Engineer: The target is a bacterial HTH merR-type domain-containing protein: MAPNLTHRWAFIMKTTSEVVNEVGIPRQKLYYLEQKAFVKPETERRGEKTFRFYPDREVEKIRAIWKYLRQGFRYRAAYERALEELKQPRLL

The starting nanobody, numbered sequentially, is: QVQLQESGGGLVAAGGSLRLSCAASGNTSSRRPMGWYRQAPGKERELVASITSQGYTMYADSVKGRFTISRDNAKNTVYLAMASLKPEDTAVYYCAAFRFVRIGSGTYAMSDDAYWGQGTQVTVSS

Folding the sequences together gives this model.
Amino acid sequence: MAPNLTHRWAFIMKTTSEVVNEVGIPRQKLYYLEQKAFVKPETERRGEKTFRFYPDREVEKIRAIWKYLRQGFRYRAAYERALEELKQPRLL
Amino acid sequence: QVQLQESGGGLVAAGGSLRLSCAASGNTSSRRPMGWYRQAPGKERELVASITSQGYTMYADSVKGRFTISRDNAKNTVYLAMASLKPEDTAVYYCAAFRFVRIGSGTYAMSDDAYWGQGTQVTVSS
């Protein structure tokens, strides 16, 4: 069972697998977006493995980028269009 | 595993400003959301502001437009700039580094099961 949330403005996070399922973006393309610093998940290292967690606003950005990629835009153009569509600031 | 040290609290007149700092040390290889809570005497601890490692911010309605959270990932430090302070802002302010808690299939949340600092007192006099 999920623990009780004490605050509604605590960030909600999705795993890589959940983002892939929900958005429909291929996993390797999502990793490429991270490599290019177009998306940046929160992370938790456990042993040799790093788990990735995407806050809702990042999931929205991934969805918009994927939409533009499917329309034939190149990666940087898709990223820039996604930022403008969502009025999101550039990330740290 | 992660240690947090707050600084910058104190006594200030209403309308004044303070800047709180929170330095993280220990195992900082994970990139996690951080935030500030406050607790006034006789009240519940409440989330004031939070910031993801990417810089997405959230604020309590009571502080919007007056407080600004920011972070310097290279220094593992988070800041809370407080302006237009009111007596109602009087509280102990705690820094938190949030942990990931599963709430569903593929879904996690930040919870109060976090790494906490010791707190710093902010007192706003009328």

Analyst: Every structure and effect on binding here is computed, not measured.

Engineer: Does the variant with Y to R at position 56 and Y to V at position 108 retain, exceed or fall short of the starting binding?

Analyst: It falls short in the prediction. In CDR2, binder Y56 lies against target P55, R57 and L91 and hydrogen-bonds to E58 and Q88. In CDR3, Y108 covers target T15 and F53. With both rings gone, the variant cannot be placed reliably, and neither edit can be blamed alone.

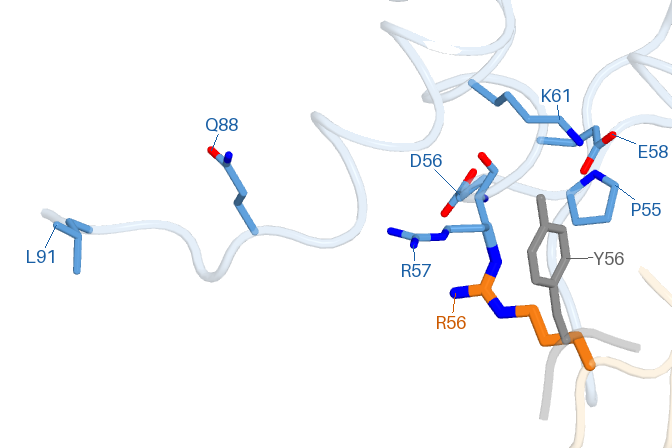
Y to R at position 56 near target P55, R57 and E58, with the old side chain gray, the new one orange and target residues blue. Throughout, dashed lines are the polar contacts of just the one model drawn; only those that persist from model to model count as bonds in the text.

Engineer: Would ordering P to Y at position 33 give me a better binder?

Analyst: No, a worse one is predicted. This CDR1 proline nestles against target F11, M13 and E42. Tyrosine keeps only E42, and the binder shifts, losing its hydrogen bonds to target T43 and R45. The ring is probably too bulky.

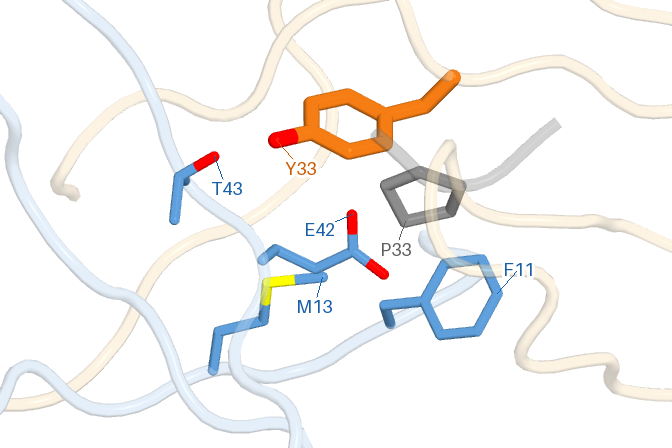
P to Y at position 33, with target F11, M13 and E42.

Engineer: True or false: S to A at position 30 with S to F at position 105 strengthens binding.

Analyst: False; predicted binding gets much weaker. Binder S30 hydrogen-bonds to the target's R45 backbone, using a hydroxyl that alanine lacks, while S105 only grazes target E18. No dependable placement emerges, so the cause could be either edit.

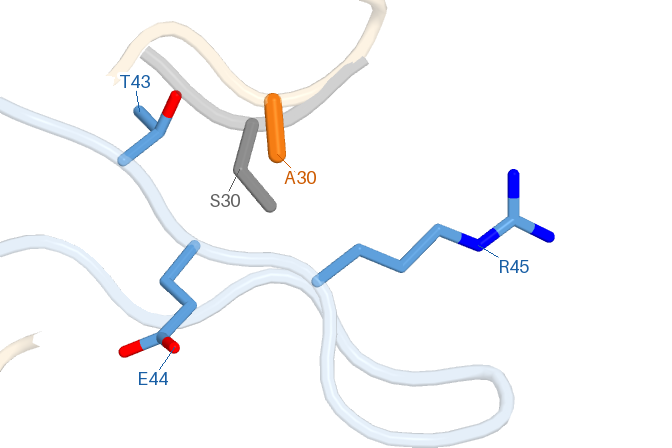
S to A at position 30, with target T43, E44 and R45.

Engineer: How does Q to N at position 54 with D to L at position 112 compare with the parent sequence?

Analyst: It exceeds the parent's predicted binding, and both edits carry forward. The shorter CDR2 amide keeps its contacts with target K40, L91 and L92, but hydrogen-bonds to E58 instead of E42. In CDR3, D112 has no lasting contact and leucine just brushes target N4. Either the new bond or the removed charge might help.

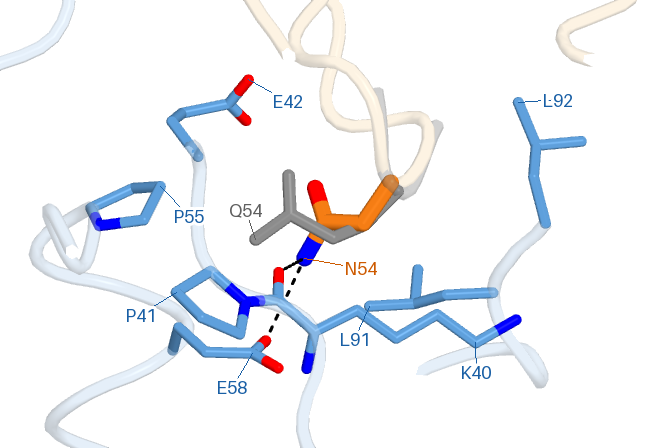
Q to N at position 54, with target K40, E42 and E58.

Engineer: Would R to M at position 31 give me a better binder?

Analyst: No, a much worse one is expected. In the new parent, binder R31 forms a salt bridge with target E34 and hydrogen-bonds to P41 and T43. Uncharged methionine merely rests against T43, and the bond from binder S30 to target R45 goes too.

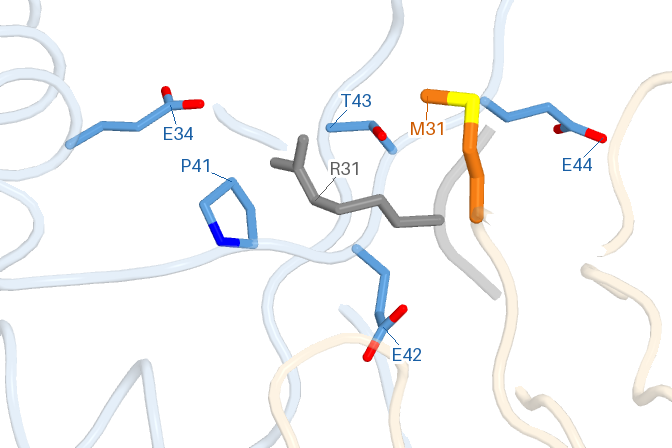
R to M at position 31, with target E34, P41 and T43.

Engineer: True or false: R to Y at position 31 strengthens binding.

Analyst: False; modelled binding drops sharply. Tyrosine finds no stable contact and the binder moves. Together, the two replacements suggest that this site needs arginine's charge and hydrogen bonding, and bulk is no substitute.

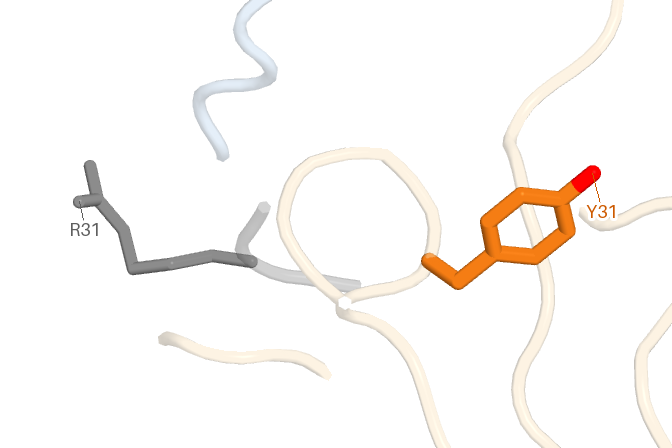
R to Y at position 31, with the old binder overlaid on the new pose and no target residue near enough to draw.

Engineer: Where does S to K at position 53 stand against the parent sequence?

Analyst: It falls far short in the prediction. Binder S53 in CDR2 holds target E42 through both backbone and hydroxyl. Lysine keeps the backbone bond but reaches to T43, and the binder shifts, breaking R31's salt bridge to target E34. A small side chain seems to matter more than a charge complementary to E42.

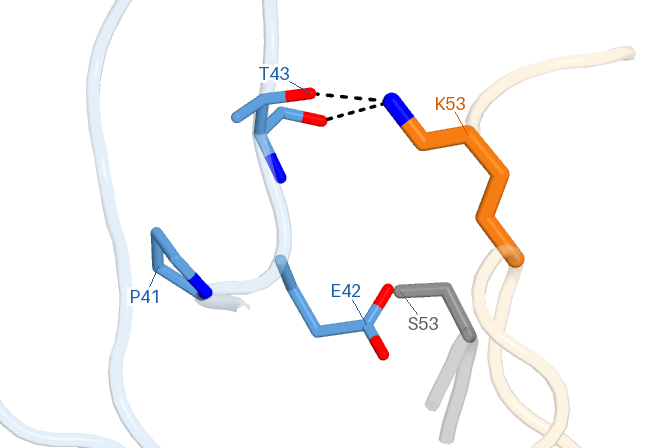
S to K at position 53, with target P41, E42 and T43.

Engineer: Would ordering A to P at position 109 improve the binder?

Analyst: No, an equivalent binder is predicted, so alanine stays. Both residues skim target F11 and I12. The backbone bond between binder G106 and target T15 disappears, apparently at little cost.

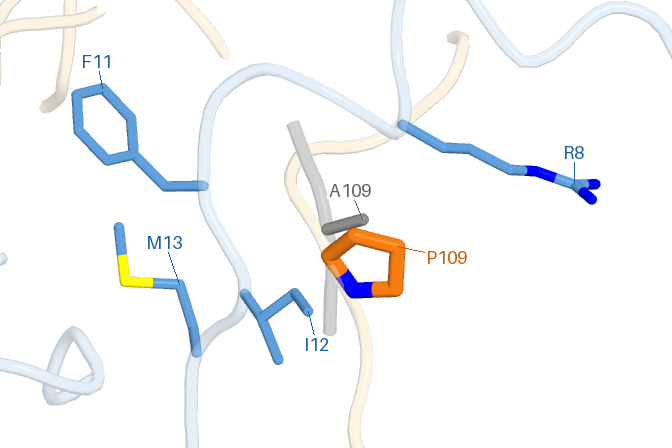
A to P at position 109, with target F11 and I12.

Engineer: True or false: L to V at position 112 strengthens binding.

Analyst: False; predicted binding is essentially unchanged, and leucine stays. Valine gives up the faint touch on target N4, which probably contributes little.

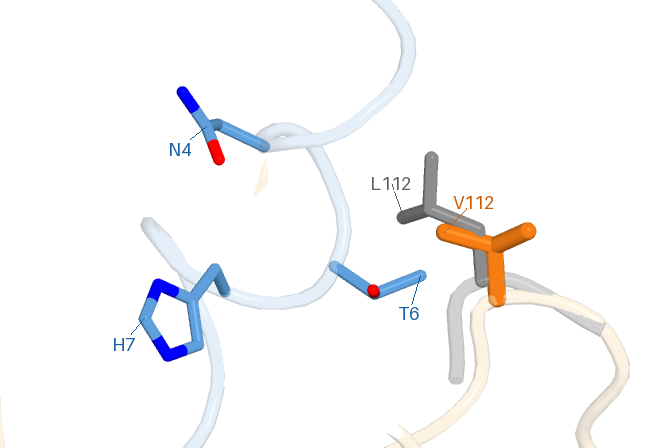
L to V at position 112, with target N4, T6 and H7.

Engineer: Does S to N at position 53 with G to Q at position 106 retain, exceed or fall short of the parent's binding?

Analyst: It is predicted to fall short. Asparagine loses both of serine's bonds to target E42. Glutamine, in CDR3, meets target K14 and E18 and moves the backbone bond from T15 to M13, while binder Y108 loses its own bond to M13. Losing the E42 bonds is a plausible cause, though the edits are not separated.

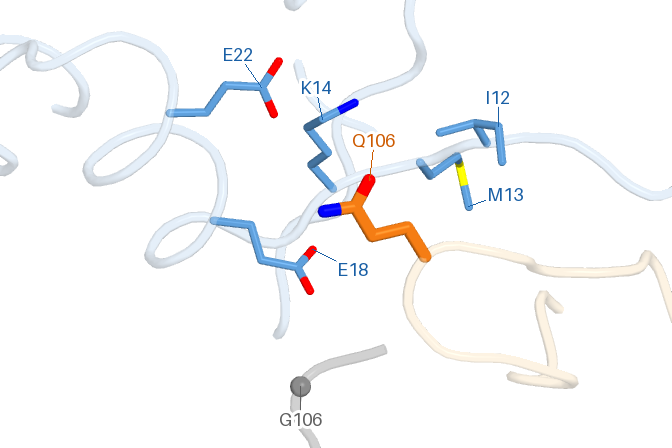
G to Q at position 106, with the old binder overlaid on the new pose, near target M13, K14 and E18.

Engineer: Would N to R at position 54 give me a better binder?

Analyst: No, a far worse one, by prediction. Binder N54 fits against target K40 and L91 while bonding to E58. With arginine, the complex has no trustworthy arrangement. A long positive side chain may be crowded here, or repelled by K40.

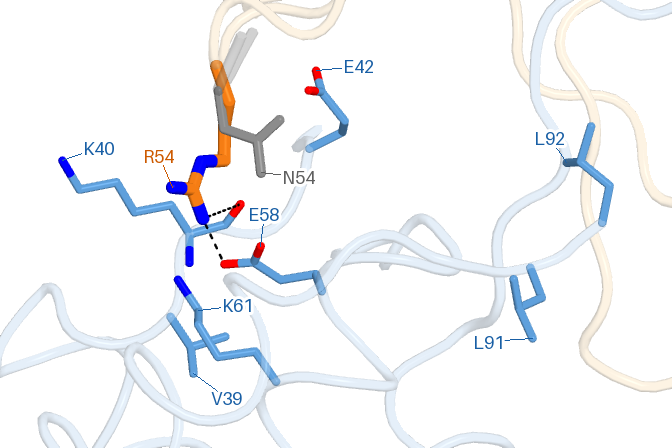
N to R at position 54, with target K40, E58 and L91.

Engineer: True or false: L to T at position 112 strengthens binding.

Analyst: True, predicted binding improves, and threonine joins the parent sequence. It loses the light touch on target N4 and gains no persistent partner, so the contacts don't explain the gain. Similarly sized valine is neutral, which hints that the hydroxyl matters.

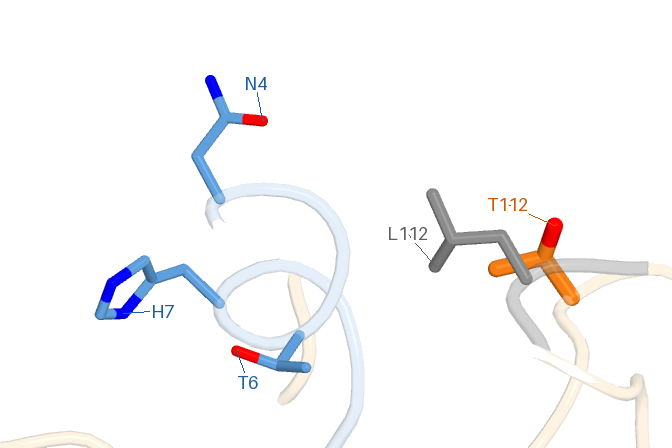
L to T at position 112, with target N4, T6 and H7.

Engineer: How does R to H at position 32 compare with the parent sequence?

Analyst: It falls short in the model. This CDR1 arginine lightly touches target E42 and E44, whereas histidine reaches only E42. Binder R31 ends up near the like-charged target K40, and N54 loses its bond to that residue's backbone. The acidic patch probably prefers a long positive side chain.

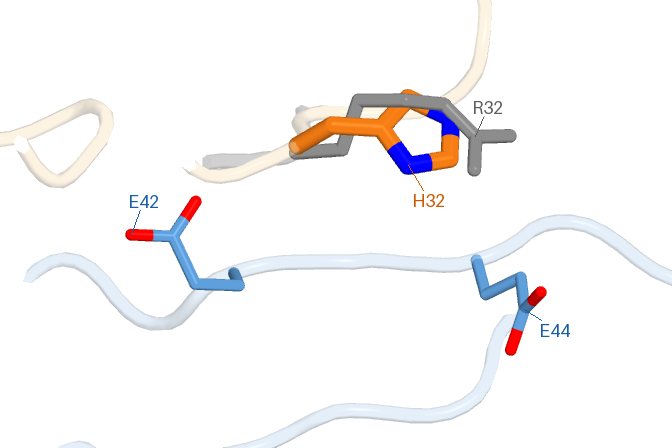
R to H at position 32, with target E42 and E44.

Engineer: Would ordering S to F at position 53 with G to S at position 106 improve the binder?

Analyst: No, it is expected to be much worse. Phenylalanine keeps only the backbone bond to target E42, and S106 bonds to target M13 instead of T15. The binder shifts and loses its links to target E34 and R45. That resembles the lysine variant, so bulk at 53 is the suspect, though the edit at 106 may contribute.

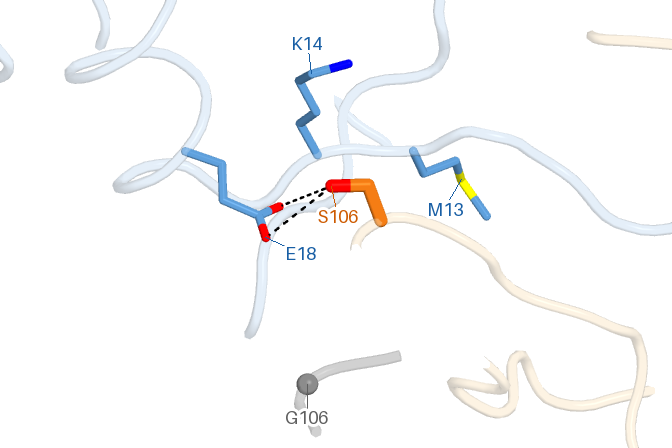
G to S at position 106, with the old binder overlaid on the new pose, near target M13, K14 and E18.

Engineer: True or false: M to G at position 110 strengthens binding.

Analyst: True, computed binding improves, and glycine is carried forward. The CDR3 methionine lies against target A10 and F11, while glycine only skims R8, W9 and A10. Binder F98 now settles against A10 and F11, and P33 against F11, although the backbone bonds from G106 and Y108 are lost. Removing the side chain seems to let other residues fit the target's strand better.

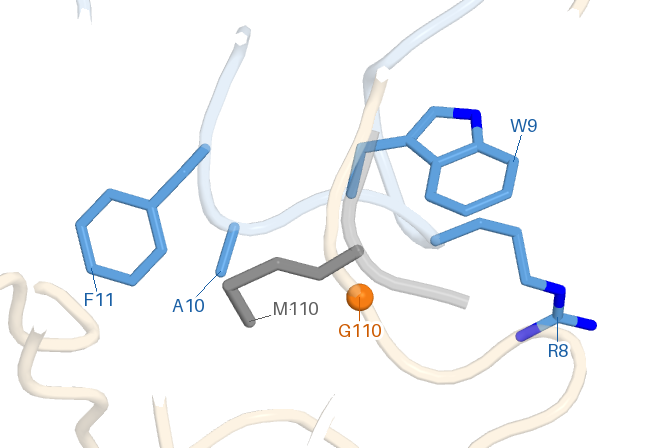
M to G at position 110, with target R8, W9, A10 and F11.

Engineer: Does R to N at position 32 with G to K at position 110 retain, exceed or fall short of the parent's binding?

Analyst: It falls far short in the prediction. Binder R32 now has a salt bridge with target E44, which asparagine cannot form, and lysine puts bulk and positive charge near target R8. Either could hurt, but the variant's placement is too uncertain to tell.

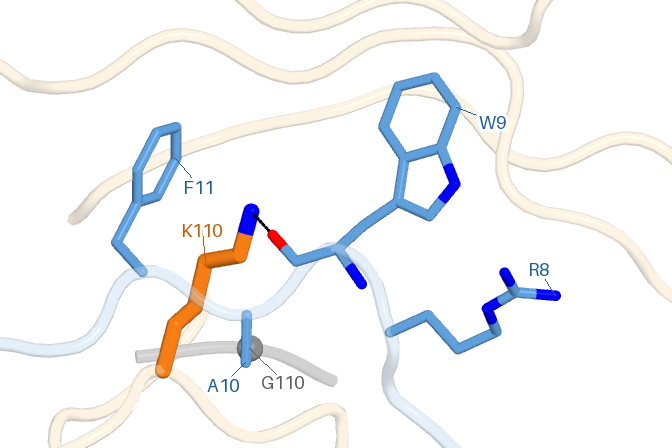
G to K at position 110, with target R8, W9, A10 and F11.

Engineer: Would S to R at position 30 give me a better binder?

Analyst: No, a worse one is predicted. Arginine loses serine's bond to the target's R45 backbone and finds no lasting replacement, and binder R31 loses a bond to target T43. A short hydroxyl seems better suited to this strand.

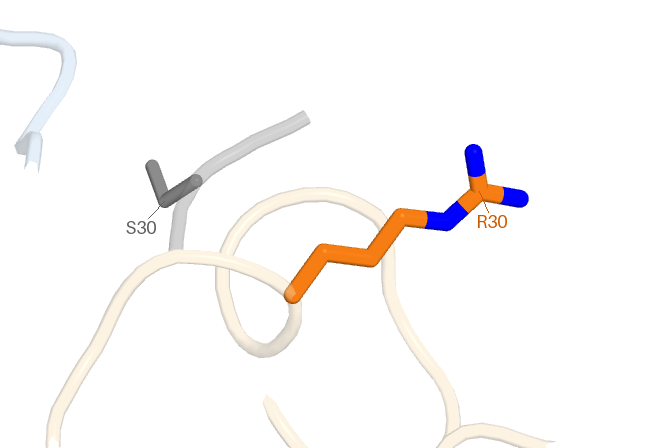
S to R at position 30, with the old binder overlaid on the new pose and no target residue near enough to draw.

Engineer: True or false: T to I at position 52 with S to N at position 53 strengthens binding.

Analyst: False; predicted binding gets much weaker. Binder T52 sits against target F11 and P55, next to the S53 bonds to E42. Enlarging both may crowd CDR2, but with no credible placement, their effects cannot be separated.

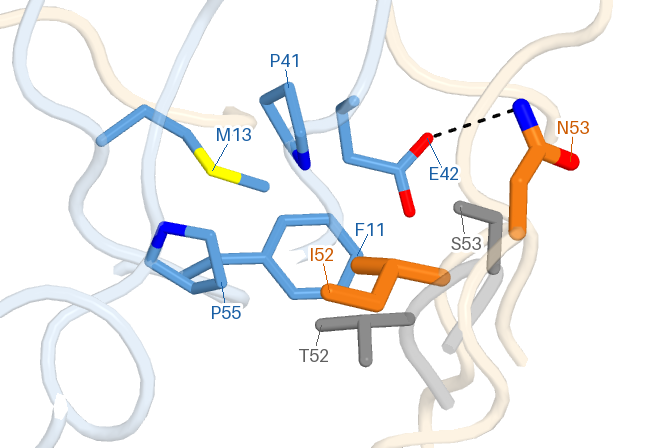
T to I at position 52 and S to N at position 53, with target F11, E42 and P55.

Engineer: Where does Y to V at position 56 stand against the parent sequence?

Analyst: Far below it in predicted binding. Valine still touches target R57 and L91 but loses P55 and the hydrogen bond to E58. CDR1 also loses its links to target E34 and R45. Tyrosine's broad ring and hydroxyl probably help hold the whole binder in place.

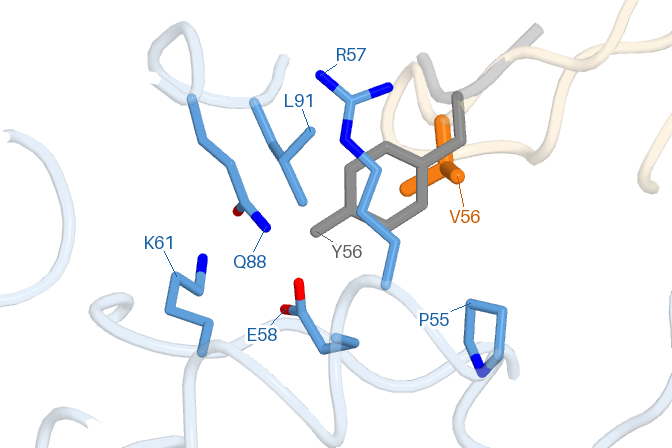
Y to V at position 56, with target P55, R57, E58 and L91.

Engineer: Which design is best overall, and what does this target want?

Analyst: The best has Q to N at position 54, M to G at position 110 and D to T at position 112. It is predicted to bind far better than the start, with a confidently modelled interface: QVQLQESGGGLVAAGGSLRLSCAASGNTSSRRPMGWYRQAPGKERELVASITSNGYTMYADSVKGRFTISRDNAKNTVYLAMASLKPEDTAVYYCAAFRFVRIGSGTYAGSTDAYWGQGTQVTVSS

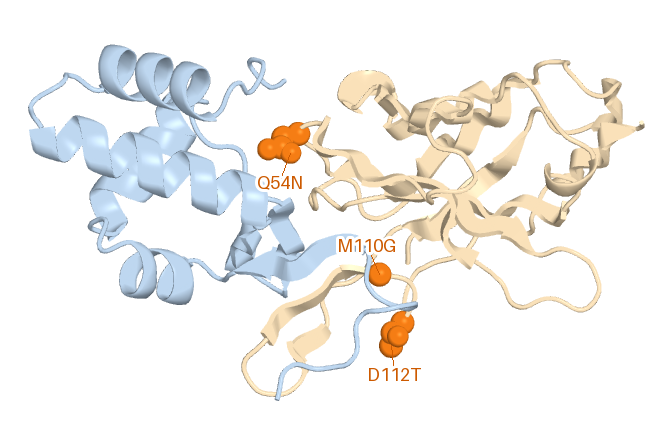
The whole final complex, with the target pale blue, the binder pale orange and the side chains that differ from the start as orange spheres.

Analyst: In CDR1, the predictions favor a small hydroxyl at 30 for the target's R45 backbone, arginines at 31 and 32 for target E34 and E44, and compact proline at 33. In CDR2, they favor serine at 53 for target E42, a short amide at 54 between target K40 and E58, and tyrosine at 56 against target P55, R57 and E58.

In CDR3, they favor glycine at 110 and threonine at 112. In that arrangement, binder T107, A109 and S111 make backbone bonds along target R8 to M13, while F98, F100 and Y108 supply aromatic packing, though these residues' individual contributions are not established.

The predictions argue against bulk at 33 or 53, arginine at 30 or 54, and giving up the CDR1 arginines or the tyrosine at 56.